Redesigning a minibinder for a glycine cleavage system H protein

The target was the probable glycine cleavage system H protein 1 from Sulfolobus acidocaldarius.

Target sequence: MSVVIDGKYLILKDRHYTETDEWILINGNIATVGITDYAQKKLKDIVGIELPQVGREVTIGEQVAVVESVKAAADIFSPLSGSVLEVNKELQSSPETINKDPYGRGWIFKLKIKDEKEVSKLLNFEQYIISIKQREGI

Starting binder sequence: RPLTPEEAALVLLREFERLHPEVFERYASLQPGVRERLAAPGEEGPKFAYMLFYRILARMERRGVLPEVAAAYRRRLAEYQ

Co-folded model of the target and the binder:
């Protein structure tokens, strides 16, 4: 189930978000992370990505990946502390998958969650909608 | 007729290689066969240049390598979008 803001930006109701436009889908102690439809639209054509190494330990807010686009390079920050369990290797050859399906096949990495209390710091979809509206002045 | 964004990327990337060969070589060394792929017939050369040059510019800007040069090329490329 979803919401569309201003006829443009798709937001899903089934996951958490960050102020820096990451989405987080949690299943047990595993978090799947990507960037939102809003983020990929602001970046335009995504031409590359720097993925983290599997096994890397990260802390909440640490830069983990970089998305390279025709507009800019954008840092991807870890939404939670944990260890990198898996990366989406498809993005190395087909980074435009993030543009085409940011919430599905465009996932970037998976974490094994270290500190489940950090989940309470994430935005739900309603809070993320507010964040986008404030940035867009709507 | 105006160039496509991919054709413009090829033209400007070749200029960039001539003017800044050490920076070009640094980033081109991450992929084998760059010269052959840039010279590929039809639309393959321009498409490869589009991907490669924007990646080079993004890395230059992030790492502070010739940032005014990167900004200038980004502006010139944007005119073709």
């Amino acid at each position: 189930m979803s919401v569309v803001i201003d006829g443009k930006y798709l937001i899903l109701k089934d996951r958490h978000y960050t102020e820096t436009d990451e989405w987080i889908l949690i299943n047990g102690n595993i978090a799947t992370v990507g960037i939102t439809d809003y983020a990929q639209k602001k970046l335009k054509d995504i031409v590359g990505i720097e993925l983290p190494q599997v096994g890397r330990e990260v802390t909440i807010g640490e830069q983990v990946a970089v998305v390279e686009s025709v507009k800019a390079a954008a840092d991807i920050f870890s939404p939670l502390s944990g260890s990198v369990l898996e990366v989406n290797k498809e993005l190395q050859s087909s980074p435009e998958t993030i543009n085409k399906d940011p919430y599905g096949r465009g996932w970037i990495f998976k974490l094994k969650i270290k500190d489940e209390k950090e989940v309470s710091k994430l935005l739900n979809f309603e809070q993320y909608i507010i964040s986008i509206k404030q940035r867009e002045g709507i | 007729r105006p160039l496509t964004p991919e054709e413009a990327a090829l033209v400007l990337l070749r200029e960039f290689e001539r003017l800044h060969p050490e920076v070009f070589e640094r980033y081109a060394s991450l992929q084998p066969g760059v010269r052959e792929r840039l010279a590929a017939p039809g639309e393959e050369g321009p498409k490869f240049a589009y991907m490669l040059f924007y990646r080079i510019l993004a890395r230059m800007e992030r790492r502070g390598v010739l940032p005014e040069v990167a900004a200038a090329y980004r502006r010139r490329l944007a005119e073709y979008q």

All structures and binding changes here were computed from predicted interfaces, and none was measured.

Step 1. The first replacement was Arg55Phe, in the binder's fourth helix, where the arginine lay against target Val47 and formed a salt bridge with Glu68. The prediction was that it greatly strengthened binding, and the variant became the parent sequence, the best design so far and the base for further replacements. Phe55 covered Val47 and Gly48, probably because a flat ring fits well over the backbone that a glycine leaves exposed. Elsewhere, binder Pro32 met target Ser93, binder Arg59 gained a hydrogen bond to the Ile49 backbone, and binder Arg62 settled against Glu68.

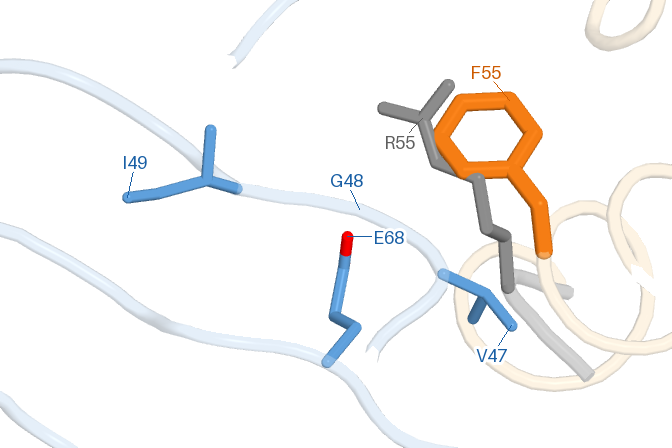
Arg55Phe beside target Val47, Gly48, Ile49 and Glu68, with the old side chain in gray, the new one in orange and target residues in blue. Dashes in these pictures mark polar contacts in a single prediction; the text counts only contacts that most of the models share.

Step 2. Gln31Met changed a binder loop residue that only grazed target Gln92 and Ser93. Introduced into this binder, it was a predicted improvement, and it was kept. Met31 rested on Ser93, while binder Arg37 gained a hydrogen bond to that serine's backbone and binder Met51 reached target Pro95. The flexible, nonpolar side chain may have helped seat the loop against this target helix.

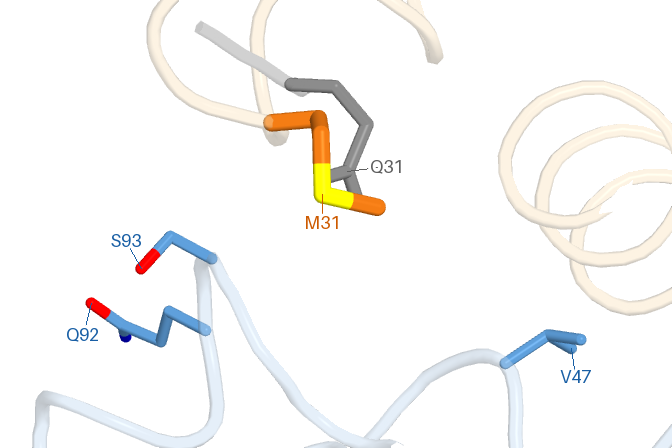
Gln31Met with target Val47, Gln92 and Ser93.

Step 3. Met51Leu/Phe55Arg altered two residues in the fourth helix: Met51 touched target Val47 and Pro95, and Phe55 covered Val47 and Gly48. Carrying both, the binder was severely impaired in modelled binding relative to the parent sequence, which stayed in place. Leu51 touched only Val47, and Arg55 traded the ring's packing for a hydrogen bond to the Val47 backbone. Binder Pro32 and Arg37 lost Ser93, and Arg62 no longer packed against Glu68. Undoing step 1 probably hurt, though the leucine's share could not be separated.

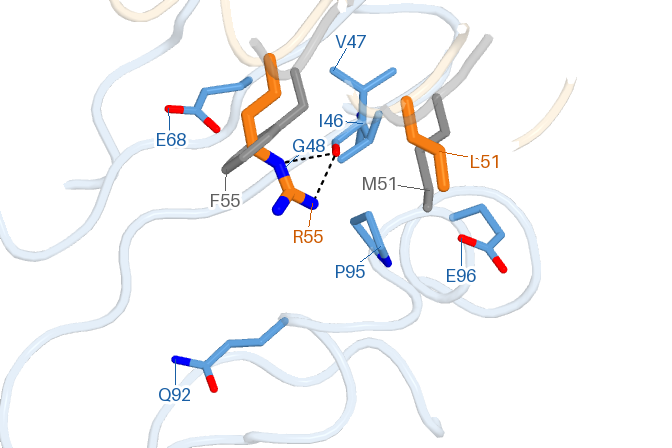
Met51Leu/Phe55Arg among target Ile46, Val47, Gly48, Glu68, Gln92, Pro95 and Glu96.

Step 4. Next came Pro32Asn/Arg59His. The loop proline sat on target Ser93, while Arg59, in the fourth helix, hydrogen-bonded to the Ile49 backbone and lay against Glu68 in a salt bridge. The computed effect was highly unfavorable for binding, and the pair was dropped. The model could not place the binder with confidence. Histidine is shorter than arginine and usually uncharged, and asparagine would loosen the loop, so either could have been responsible.

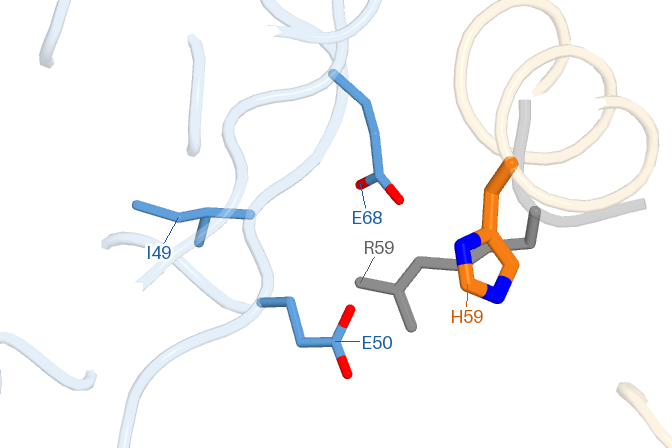
The Arg59His replacement, overlaid on the parent's pose, with target Ile49, Glu50 and Glu68.

Step 5. Arg74Leu replaced a residue in the binder's fifth helix that hydrogen-bonded to the backbone of target Val70. Taken alone, this variant was predicted to bind far less tightly than the parent sequence, so it was set aside. No reliable arrangement of the complex emerged. A leucine side chain cannot donate a hydrogen bond, which suggested that this polar link helped anchor the helix.

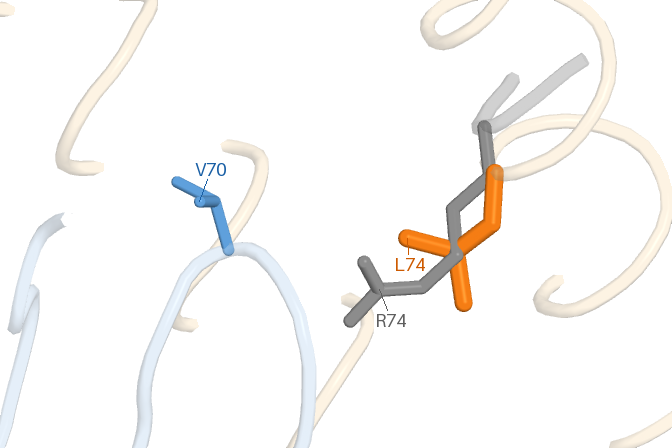
Arg74Leu next to target Val70.

Step 6. Tyr50Leu changed a tyrosine in the fourth helix that packed against target Asp45 and Val70 and hydrogen-bonded to Asp45. When it was introduced into the parent sequence, predicted binding declined steeply, and the tyrosine stayed. The variant's position on the target was uncertain. Leucine kept some nonpolar bulk but lacked the ring and hydroxyl that probably let one residue serve both a valine and an aspartate.

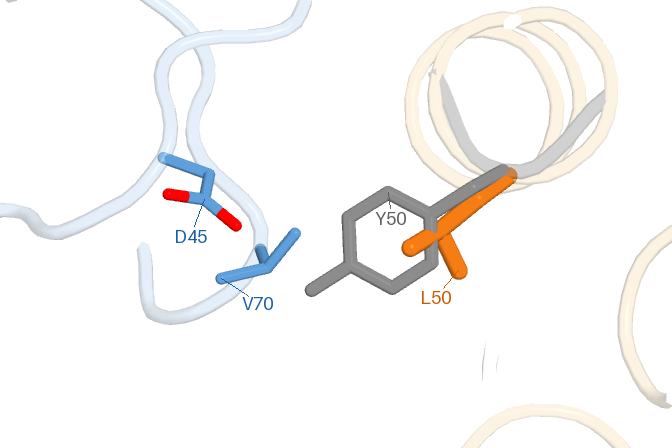
Tyr50Leu, superimposed on the parent's pose, near target Asp45 and Val70.

Step 7. Arg59Leu/Arg62Tyr exchanged two arginines in the fourth helix. Arg59 engaged target Glu68 and the Ile49 backbone, while Arg62 formed salt bridges with Glu50 and Glu68 and lay across Val66 and Glu68. The model's verdict was that the pair drastically weakened binding, and neither was retained. It found no convincing way to dock the variant. Removing positive charge opposite the target's glutamates was the likely cause, although the two replacements could not be judged separately.

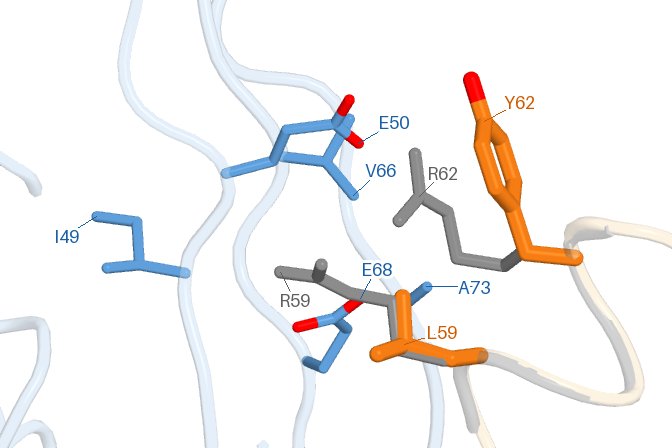
Arg59Leu/Arg62Tyr, placed on the parent's pose, with target Ile49, Glu50, Val66, Glu68 and Ala73.

Step 8. Tyr50Met returned to the binder tyrosine that contacted target Asp45 and Val70. In this binder it was a major setback for predicted binding, and it was discarded. The binding geometry was left unresolved. Methionine is more adaptable than leucine, but flexibility apparently could not make up for the missing ring and hydrogen bond.

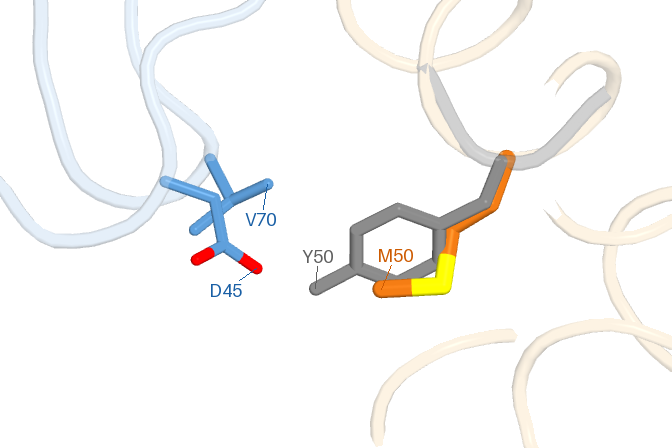
Tyr50Met, shown on the parent's pose, beside target Asp45 and Val70.

Step 9. Tyr54Leu moved one turn along the fourth helix, to a tyrosine lying against target Val47 and Val70. With this replacement, the binder was heavily impaired in computed binding, and the parent sequence stood. No dependable complex was predicted. Leucine is chemically compatible with valines, so the result suggested that the size and shape of the ring mattered here.

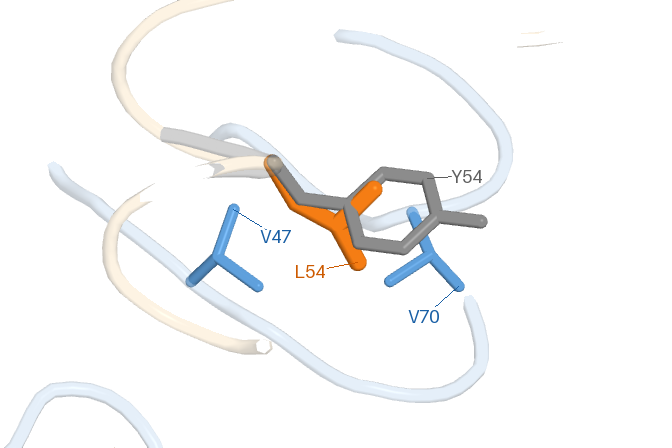
Tyr54Leu, overlaid on the parent's pose, with target Val47 and Val70.

Step 10. Tyr54Leu/Phe55Met replaced adjacent binder rings, the first touching target Val47 and Val70 and the second Val47 and Gly48. The predicted effect on binding was strongly unfavorable, and both rings were retained. The model was again unsure where the binder sat. Because Tyr54Leu had done this by itself, the step showed only that Met55 did not rescue it.

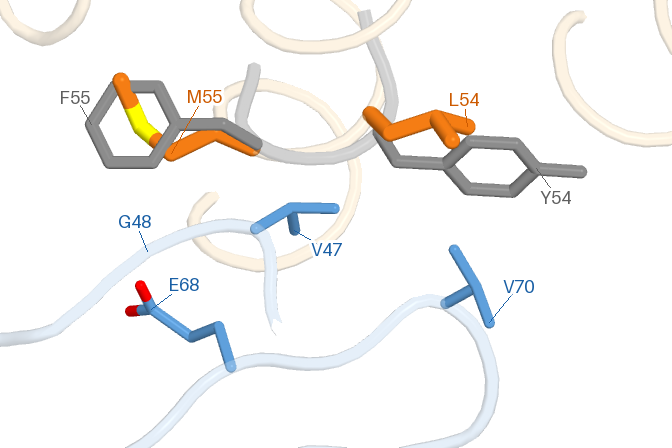
Tyr54Leu/Phe55Met near target Val47, Gly48, Glu68 and Val70.

Step 11. Tyr50Arg/Ala58Arg put arginines in the fourth helix, where Tyr50 met target Asp45 and Val70 and Ala58 sat against Glu68. This variant was expected to bind much less tightly than the parent sequence and went no further. It had no trustworthy docked structure, even though both new charges replaced residues facing acidic groups. Losing Tyr50 may have been enough, as in steps 6 and 8, and arginine may also have been too large for the alanine's space.

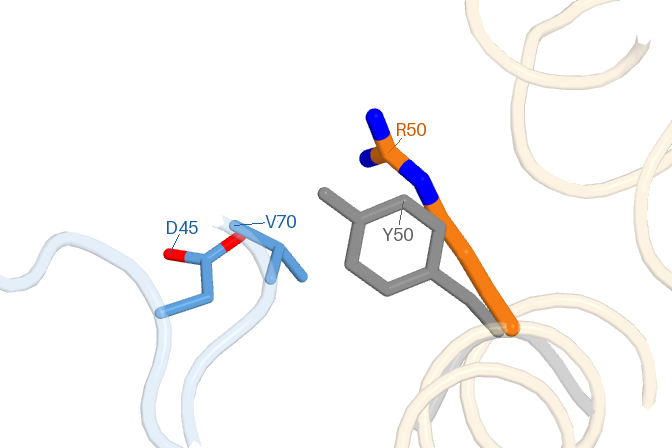
The Tyr50Arg replacement, superimposed on the parent's pose, with target Asp45 and Val70.

Step 12. Arg74His revisited the binder's hydrogen bond to the backbone of target Val70. Once it was introduced, modelled binding fell sharply, so Arg74 remained. The binder could not be positioned reliably. Histidine can donate a hydrogen bond, but its failure alongside leucine suggested that the site needed arginine's reach or charge.

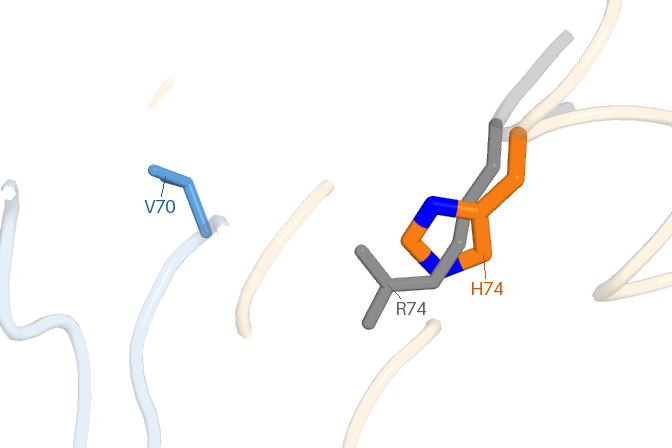
Arg74His beside target Val70.

Step 13. Leu19Glu/Tyr80Asn changed residues in the binder's first and fifth helices, neither in steady contact with the target. The prediction was that the pair strengthened binding, and the variant became the parent sequence. Glu19 and Asn80 made no lasting target contact either, so the interface did not explain the gain. The more polar side chains may have suited the binder's own surface, but neither was tested alone.

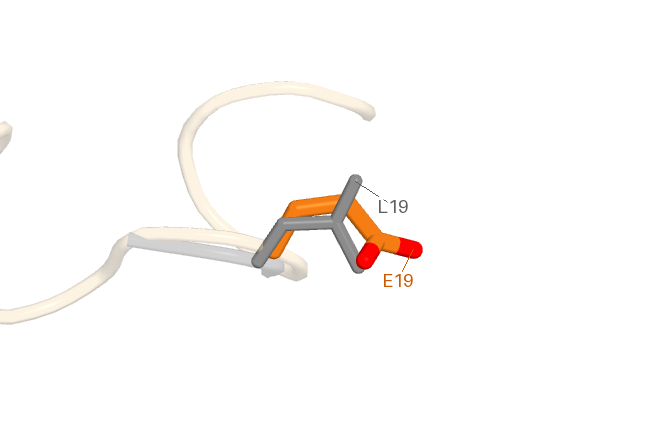
The Leu19Glu replacement, with no target residue close enough to be drawn.

Step 14. Met51Ser shortened the side chain in the fourth helix that spanned target Val47 and Pro95. Introduced into this binder, it was a large setback for computed binding and was rejected. Ser51 barely brushed Val47 and no longer reached Pro95. A small polar residue probably left unfilled the space between these nonpolar target residues.

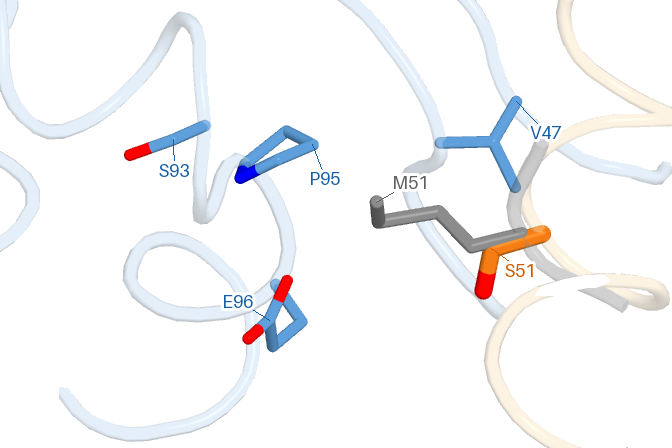
Met51Ser with target Val47, Ser93, Pro95 and Glu96.

Step 15. Leu30Glu/Phe53Leu altered residues in the binder's second and fourth helices that had no consistent contact with the target. Carrying the pair, the binder was improved in predicted binding over the parent sequence, and both replacements were carried forward. The new residues also lacked steady target contacts, leaving the cause unclear. One or both may have subtly changed how the binder held its contacting helix and loop.

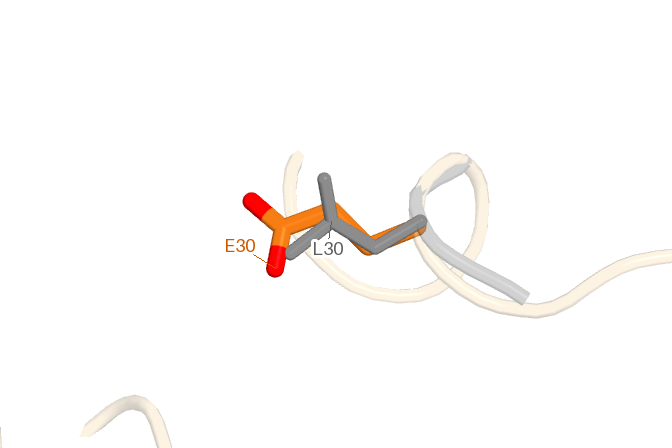
The Leu30Glu replacement, with no target residue near enough to show.

Step 16. Met31Gln/Arg59Lys changed the loop methionine on target Ser93 and the arginine that by now hydrogen-bonded to the Ile49 backbone and lay against both Glu50 and Glu68 in salt bridges. The modelled effect on binding was very unfavorable, and the parent sequence was unchanged. The complex could not be predicted with confidence. Lysine kept the charge but perhaps could not serve several partners as arginine's broad tip did. The pair also reversed step 2, however, so lysine could not take the blame alone.

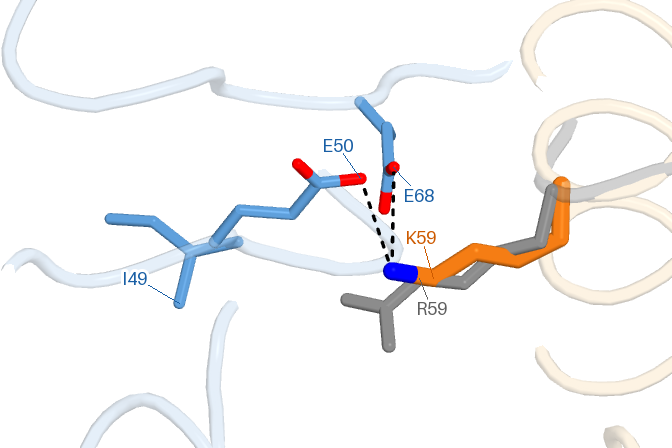
The Arg59Lys replacement near target Ile49, Glu50 and Glu68.

Step 17. Arg62Phe replaced the binder arginine that formed salt bridges with target Glu50 and Glu68 and rested on Val66, Glu68 and Ala73. On its own, this variant was predicted to bind far more weakly than the parent sequence, and it was not adopted. No credible binding mode appeared. A ring might have suited Val66 and Ala73 but could not pair with the glutamates, a likely problem for the tyrosine in step 7 too.

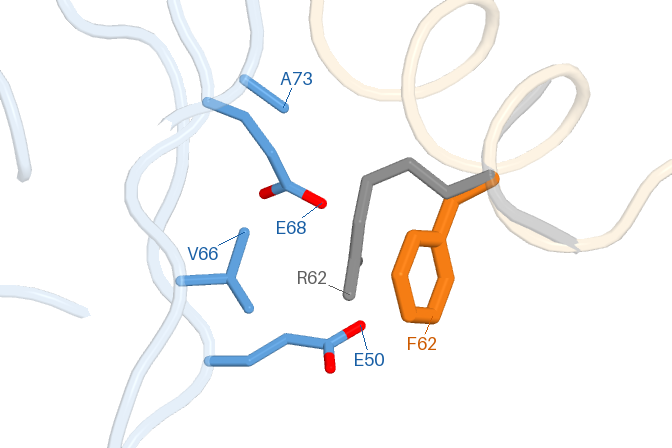
Arg62Phe, placed on the parent's pose, with target Glu50, Val66, Glu68 and Ala73.

Step 18. Tyr54Val put a small branched residue in place of the binder ring lying on target Val47 and Val70. When it entered the parent sequence, computed binding dropped a long way, and Tyr54 was kept. Val54 still touched both valines, but binder Tyr50 lost its hydrogen bond and packing with Asp45, and binder Ala58 lost Glu68. Together with the leucine result, this suggested that the large ring set the helix's position for its neighbors.

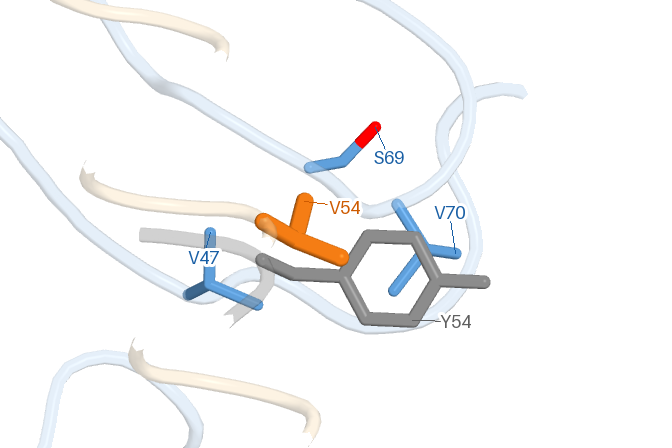
Tyr54Val beside target Val47, Ser69 and Val70.

Step 19. Met31Ile/Met51Trp exchanged the binder methionines that touched target Ser93 and the Val47 and Pro95 patch, respectively. The model indicated that the pair greatly weakened binding, and it was left out. The variant had no well-defined placement. Branched isoleucine or bulky tryptophan may have fitted poorly where a slender chain had lain, but their effects were not separated.

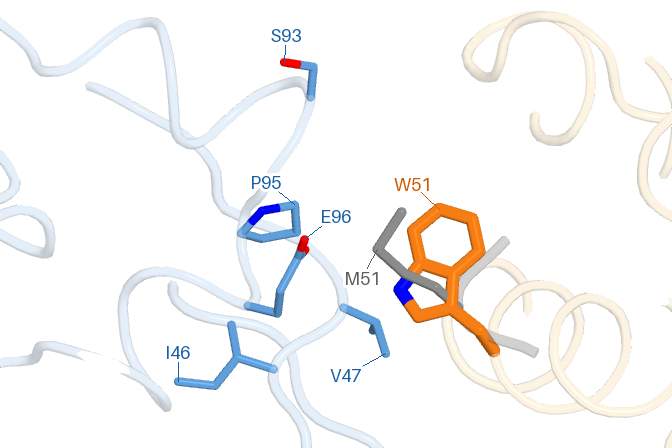
The Met51Trp replacement among target Ile46, Val47, Ser93, Pro95 and Glu96.

The best design overall came from step 15 and carried Leu19Glu/Leu30Glu/Gln31Met/Phe53Leu/Arg55Phe/Tyr80Asn. Its interface was modelled with confidence, and it was predicted to bind far better than the starting design.

Final binder sequence: RPLTPEEAALVLLREFEREHPEVFERYASEMPGVRERLAAPGEEGPKFAYMLLYFILARMERRGVLPEVAAAYRRRLAENQ

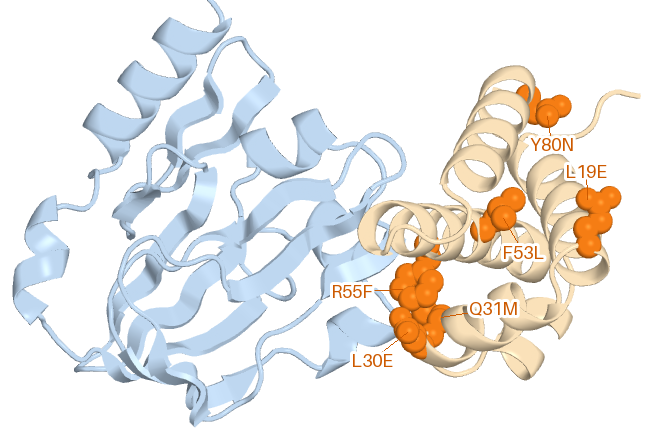
The final complex, with the target in pale blue, the binder in pale orange and side chains that differ from the start as orange spheres.

For this target, the predictions favored a helix that presented large, mostly nonpolar side chains to Val47, Gly48, Val70 and Pro95. On the binder, that meant Tyr50 to reach Asp45 and Val70, a slender Met51 between Val47 and Pro95, Tyr54 across the two valines and Phe55 over Val47 and Gly48. Farther along, they favored a small Ala58 beside Arg59 and Arg62, facing target Glu50 and Glu68, although positions 58 and 59 were only ever changed in pairs. Binder Arg63 also formed a salt bridge with Glu50 but was never varied.

At the edges, the predictions favored binder Arg74 against the target's Val70 backbone, and Met31 on target Ser93, accompanied by Pro32 and Arg37. The paired replacements away from the interface also helped, for reasons the contacts did not reveal. The changes to avoid were trading the binder's tyrosines at 50 and 54 for nonaromatic residues, shrinking Met51, restoring arginine at 55, and giving up the long, positive side chains at 62 and 74.